# A nanobody against a DUF4274 domain-containing protein

The binder covers a largely helical surface of a DUF4274 domain-containing protein from Bacillota, where aromatic and aliphatic side chains lie among acidic residues and lysines.

Target sequence: MLYEDLEELLNEYNWDDGFETPKEILINPHCDLALALKIFYLADGFAYLEGLAEKSGLSEWKQFINSLYNNILDNKYKESGRHYEIPLTKVQKHKFRKKQIPEIFLTDL

Starting nanobody: QVQLQESGGGLVQAGGSLRLSCTTSGFTGSRYLLSWFRQAPGEEREFVGAIASAGAYKDYADSVKGRFTISRDNAKNTFYLQMNSLKTEDTAVYYCAAVKSPSAFDPTDEDYDYWGQGTQVTVSS

Folding the sequences together gives this model.
């Protein structure tokens, strides 16, 4: 499936359908860092960075987002030259830098 | 100028279902938490559930978990509260509220910046 087709699918993805389709995309060896970051933010990664996973009980979202966060942090996804604009404001990025959120989540590709 | 407007309230028999809508405007590109609250006469406003702006993170009060579902309509900037297996105790004015400050993902009503006007739900026995 072409990357542009994956973007279109993800942009319209209904998270009420669960997390299996995003997981299948993420385990593909061709999934690059830009796509992984896009999926992270489309899955409400902003809420994860705010700490909501620490306050919630065990949930499918918590398992999914925590695993993706750690895989990104551990450099499991490589840069391919693809651009991705982090969907955070300058103020939000500043707040997260003060909280020591790793730059890989805050810097545009 | 952020605006929230609820609709879909009404009278329903216990055991029945009702779907509320919250239409949003003015959230240009923002990450936010949208929540439903309810208030019965003489009671404090009670958290019902929340959905983050992309629709993947959701949270519910224990009193409604399994009966209520929050969802989003991407095409219309509309959020829904599907209420099933309604009880007389669910009778209240229902509000949607939103916060876009990063430090305010706490579900207390004092943290929310924007509020709708409310819609009445009455569950008869």

Every structure and outcome here comes from computation, and none is measured in an assay. Numbering runs sequentially along each chain, without an antibody scheme, and residues belong to the binder unless assigned to the target. Each step alters the parent sequence, meaning the best design so far.

## CDR2 and the neighbouring loops

K58 forms a salt bridge with target D16, while S103 grazes target E50 and K95. True or false: K58F with S103V is predicted to outperform the parent sequence?

False: it is predicted to bind far worse, with no reliable placement on the target. Losing the charge pair may matter, though either replacement could be responsible.

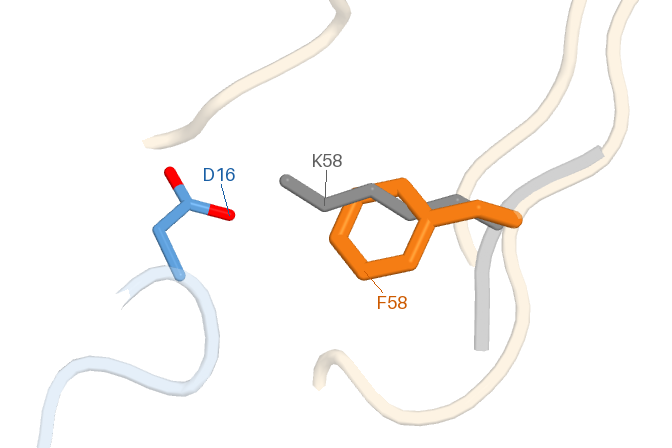
K58F overlaid on the parent's pose near target D16, with the old side chain gray, the new one orange and target residues blue. Each close-up shows one of several predicted models, with close polar atoms joined by dashes; the description keeps to bonds found in a majority of the models.

Y57 rests against target D44, L52 and W61, and P102 in CDR3 against target F46 and E50. Does Y57L with P102G strengthen predicted binding?

No, modelled binding is much weaker and the pose uncertain. Both side chains shrink, plausibly leaving hydrophobic surface uncovered.

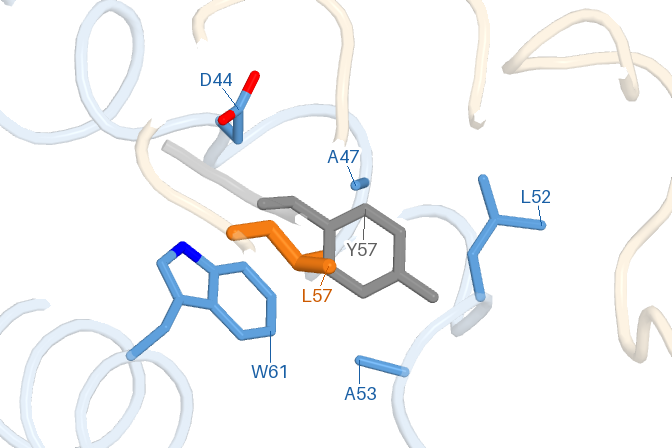
Y57L beside target D44, L52 and W61.

R31 in CDR1 lies on target F46 and P87. Does predicted binding survive R31D together with Y57R, which replaces the ring beside target W61?

No, it is predicted to weaken sharply, and no dependable complex emerges. A short acid and a flexible base may be poor partners for these nonpolar patches.

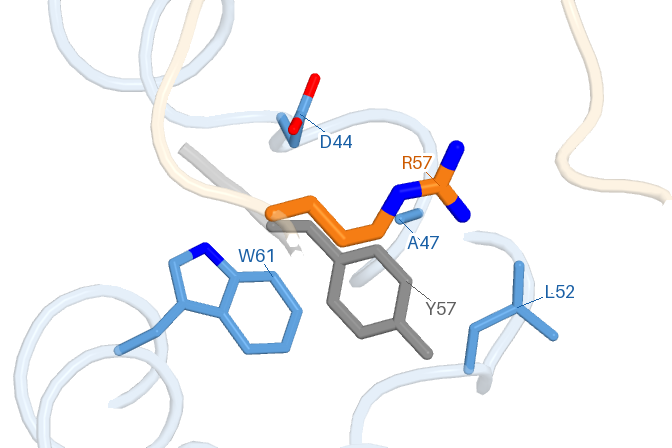
Y57R near target D44, A47, L52 and W61.

True or false: R31E with Y57R, putting a longer acid at the contact with target F46 and P87, would beat the parent sequence in modelled binding?

False: it falls far short, again without a trustworthy pose. The extra length brings no rescue, but R57 shares the suspicion in both steps.

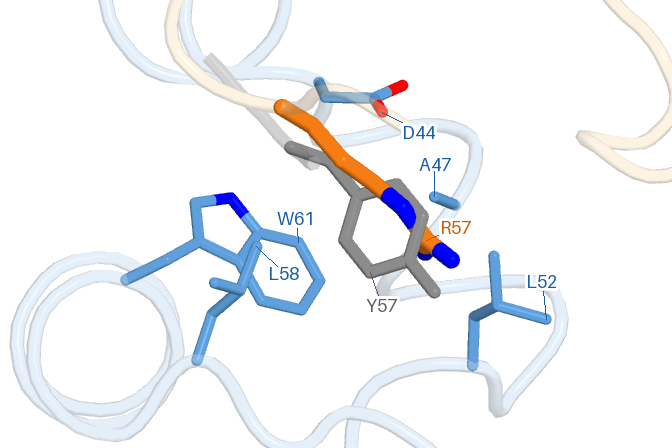
Y57R among target D44, L52, L58 and W61.

The backbone of G55 hydrogen-bonds to target D44, and P102 touches target F46 and E50. Does G55R with P102Y tighten the predicted hold?

No, the computed hold is far weaker and the binder's position unresolved. Arginine might crowd the CDR2 turn, although this pair alone cannot show that.

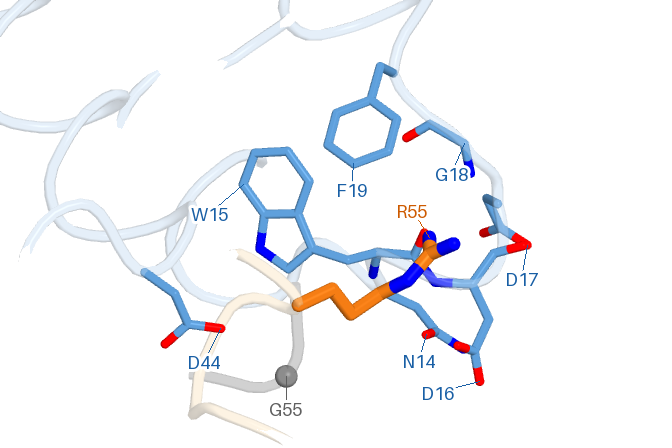
G55R overlaid on the parent's pose near target W15, D16 and D44.

Does modelled binding withstand K58N and P102G, at the salt bridge to target D16 and the contact with target F46 and E50?

No, predicted binding drops steeply, leaving no credible pose to inspect. Asparagine cannot supply the charge, and glycine may loosen CDR3.

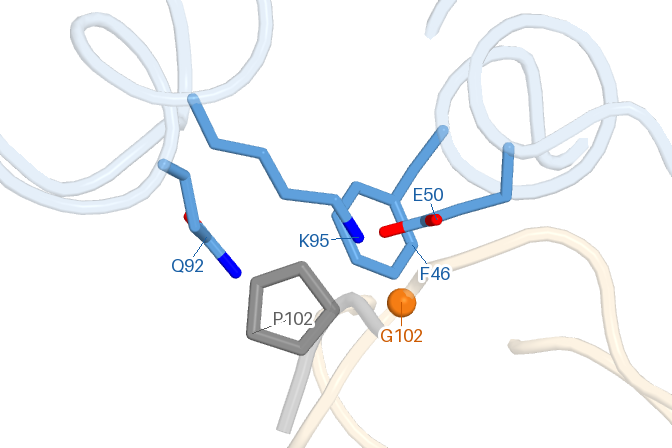
P102G overlaid on the parent's pose near target F46 and E50.

## CDR3 and the surface around target F46 and E50

True or false: P102L alone, replacing the proline against target F46 and E50, is expected to bind better than the parent sequence?

False: the two roughly tie in the prediction, so proline stays. Leucine keeps both partners, and A56 picks up target F19. The proline ring appears dispensable.

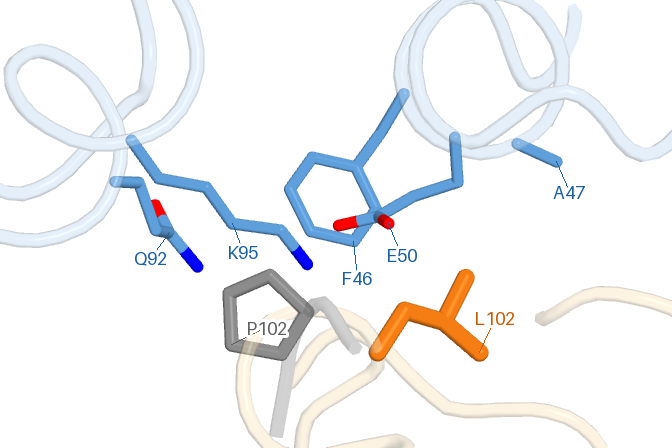
P102L beside target F46, E50 and K95.

Does P102Y, at that same contact with target F46 and E50, strengthen computed binding?

Yes, predicted binding improves, and Y102 enters the parent sequence. Tyrosine meets the same partners, perhaps covering them more broadly. S103 gains a hydrogen bond to target K99, A54 packs against target D44, and P107 takes over from F105 on target L52, while R31 loses its packing on target P87. Since tyrosine helps alone, G55R probably caused the earlier pair's collapse.

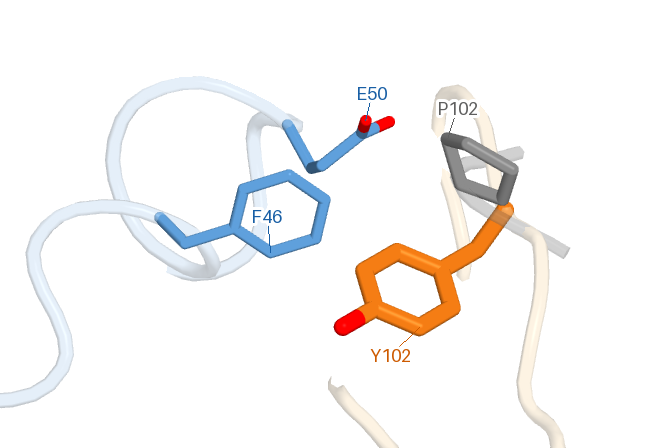
P102Y against target F46 and E50, with the old binder overlaid on the new pose.

A52 sits against target D44, and Y102 against target F46 and E50. Does predicted binding come through A52G and Y102L intact?

Yes, and it is predicted to improve, so both replacements are kept. G52 only brushes target D44. L102 lies against target E50 and L52, with backbone hydrogen bonds to target E50 and K95, while R31 gains packing on target P87 and L88 and a backbone bond to target Q92. Leucine merely tied with proline when A52 was present, which suggests that removing this methyl lets the loops settle differently.

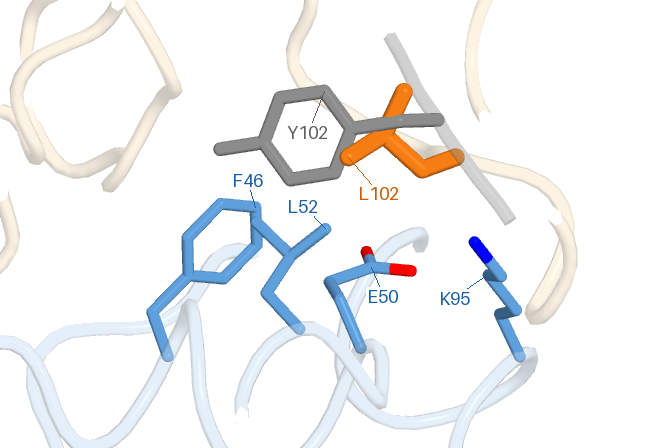
Y102L among target F46, E50, L52 and K95.

## Contacts with target W15, W61 and K95

Y57 contacts target D44, A47, L52 and W61, and S101 hydrogen-bonds to target K95. True or false: Y57F with S101A would surpass the parent sequence in predicted binding?

False: it is expected to underperform. F57 keeps the tyrosine's contacts, but A101 loses the hydrogen bond and R31 leaves target L88. The serine hydroxyl is the likelier loss, though the two replacements are not separated.

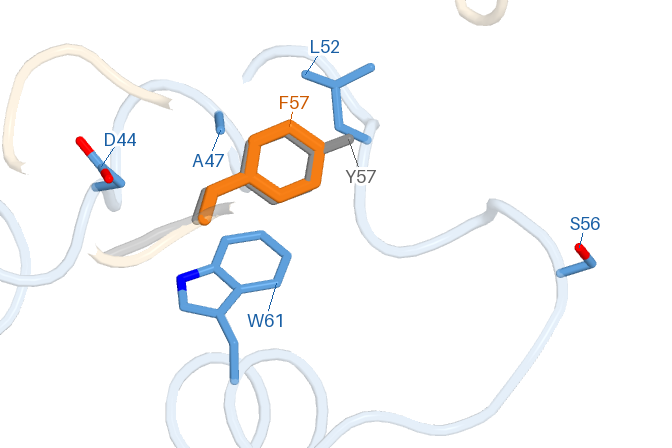
Y57F against target D44, A47, L52 and W61.

A56 nestles against target W15, A43 and D44. Does A56I strengthen the modelled grip?

No, the predicted grip is far weaker. Isoleucine additionally reaches target F19 and W61, yet packing disappears between A54 and target D44 and between R31 and target L88. Its bulk probably shifts the binder, costing more than the new contacts repay.

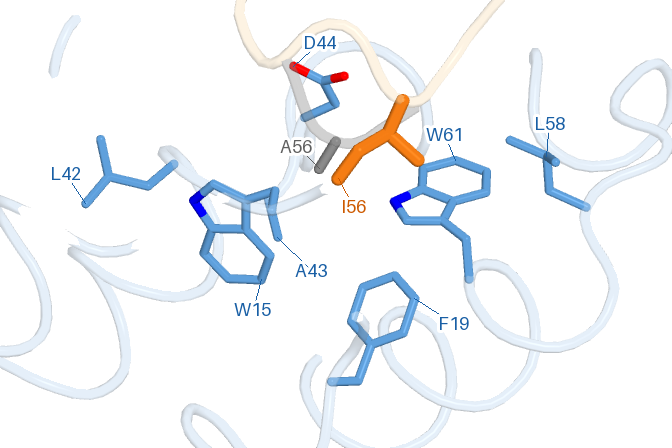
A56I among target W15, F19, A43, D44 and W61.

Does computed binding survive S101T, at the serine that touches and hydrogen-bonds to target K95?

No, it is predicted to weaken greatly. Threonine still touches the lysine but makes no hydrogen bond, perhaps because its methyl turns the hydroxyl away. The contacts do not explain why this costs more than the pair containing S101A.

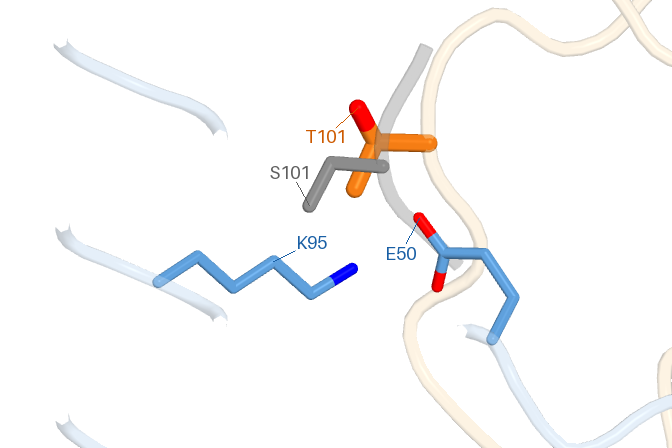
S101T near target E50 and K95.

## The loops facing target D44 and K55

A54 touches target L42 and D44, while F105 now has no consistent partner. True or false: A54G with F105Y is predicted to outdo the parent sequence?

True, by a wide computed margin, and both replacements carry forward. G54 retains the backbone bond to target D44, and Y105 lies along target G51, E54 and K55. Glycine may ease the turn while tyrosine suits this polar edge, but their shares are unknown.

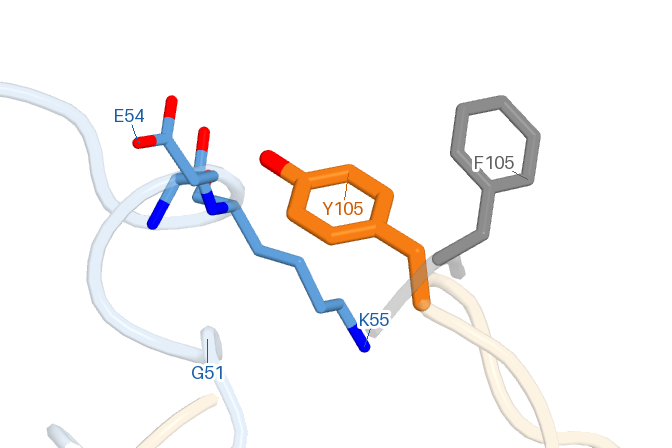
F105Y beside target G51, E54 and K55.

G52 skims target D44, and S101 still bonds to target K95. Does G52F with S101D reinforce predicted binding?

No, modelled binding weakens. F52 reaches target D44, F46 and A47, but D101 hardly meets target K95 despite their opposite charges. R31 also loses packing on target P87 and L88 and its bond to target Q92, suggesting a shifted binder.

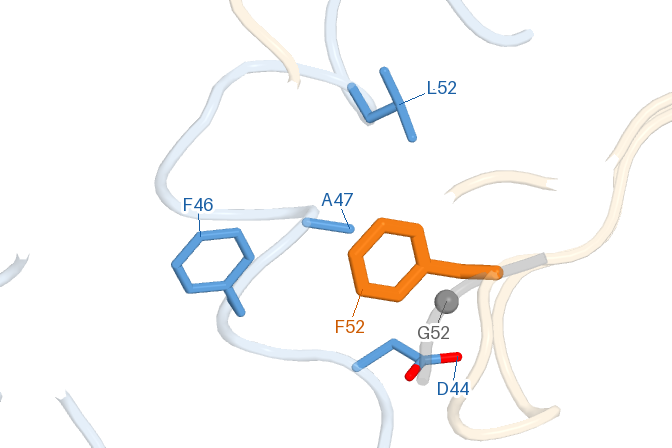
G52F near target D44, F46 and A47.

S53 makes a backbone hydrogen bond to target D44, and D106 a salt bridge with target K55. Does expected binding hold up under S53K and D106Y?

No, it declines heavily in the prediction. K53 keeps the backbone bond, but Y106 merely rests on target K55, and R31 and A56 lose contacts. The missing charge pair is a plausible cause, as is lysine's length in the turn.

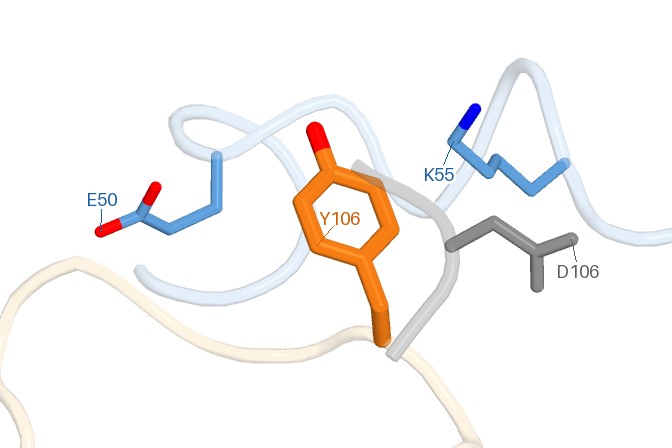
D106Y near target E50 and K55, with the old binder overlaid on the new pose.

## The CDR2 turn and the rim near target Q92

G29 in CDR1 lightly touches target P87, L88 and T89, and Y57 covers target D44, A47, L52 and W61. True or false: G29S with Y57F would improve on the parent's computed binding?

False: it is predicted to do far worse. S29 finds no lasting contact, F57 loses target A47, and the bonds from D59 to target K55 and from K100 to target Q92 vanish. Glycine's flexibility or tyrosine's hydroxyl may help seat the binder.

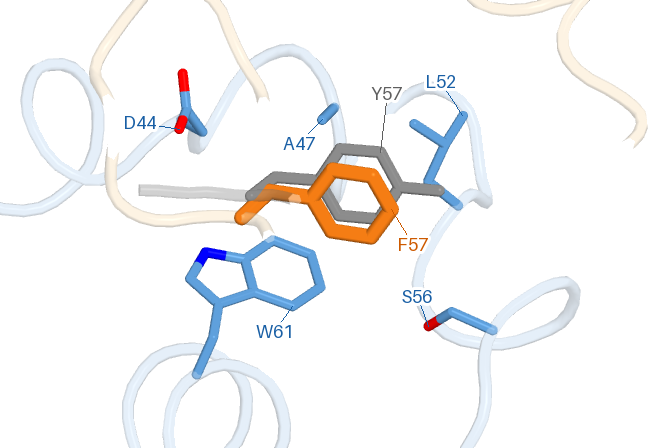
Y57F among target D44, A47, L52 and W61.

K100 has a backbone hydrogen bond to target Q92, and Y57 leans on target L52 and W61. Does Y57G with K100D strengthen predicted binding?

No, computed binding is much poorer, with no convincing arrangement of the complex. Removing the ring probably leaves a gap, and the charge reversal may add to the damage.

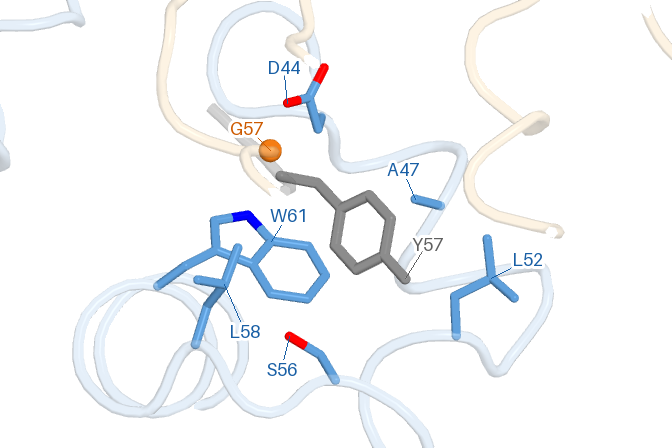
Y57G near target D44, L52 and W61.

G54 and A56 both bond to target D44 through the backbone, and A56 also touches target W15 and A43. Does modelled binding survive G54A with A56V?

No, it is predicted to weaken severely. Both bonds persist, A54 regains target L42 and V56 reaches target F19, but L102 loses its backbone bond to target K95. As with isoleucine, branching at 56 may displace the binder, though A54 could contribute.

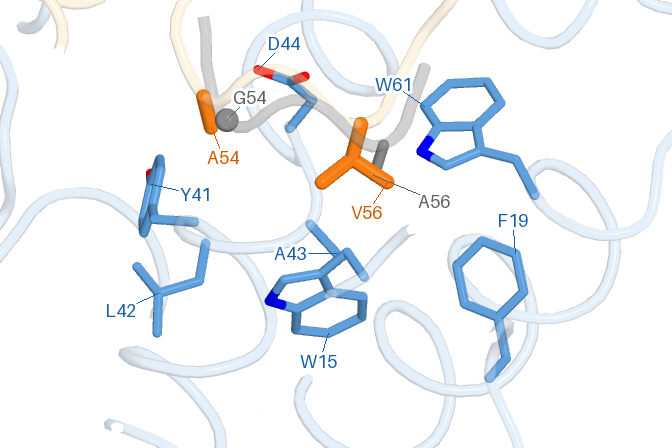
G54A and A56V among target W15, F19, L42 and D44.

## The whole interface

The best design carries A52G, A54G, P102L and F105Y, and is predicted to bind far better than the starting nanobody.

Final sequence: QVQLQESGGGLVQAGGSLRLSCTTSGFTGSRYLLSWFRQAPGEEREFVGAIGSGGAYKDYADSVKGRFTISRDNAKNTFYLQMNSLKTEDTAVYYCAAVKSLSAYDPTDEDYDYWGQGTQVTVSS

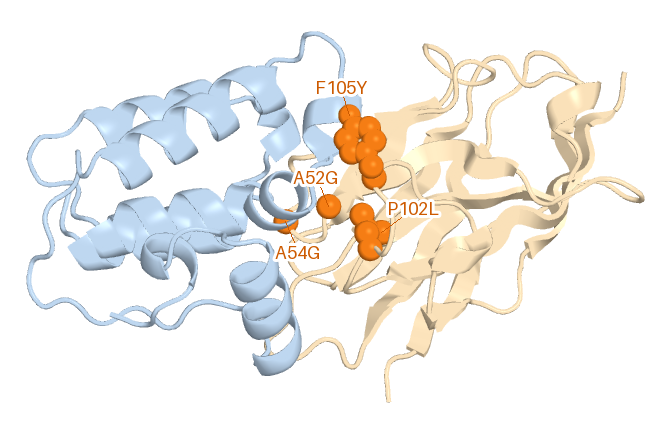
The final complex, with the target pale blue, the binder pale orange and side chains that differ from the start as orange spheres.

The predictions favor a compact CDR2 whose backbone, from S53 to Y57, hydrogen-bonds to target D44. That means glycines at 52, 54 and 55, alanine at 56, and tyrosine at 57 against target L52 and W61. Around this core, they favor keeping R31 on target F46 and P87, K58 paired with target D16, and D59 and D106 paired with target K55.

In CDR3, the favored set is serine at 101 for target K95, leucine at 102 when accompanied by G52, and tyrosine at 105 along target E54 and K55. Many of these preferences rest on paired replacements. The clearest things to avoid are isoleucine at 56, threonine at 101 and arginine at 55, and added bulk in CDR2 fares poorly even where it makes new contacts.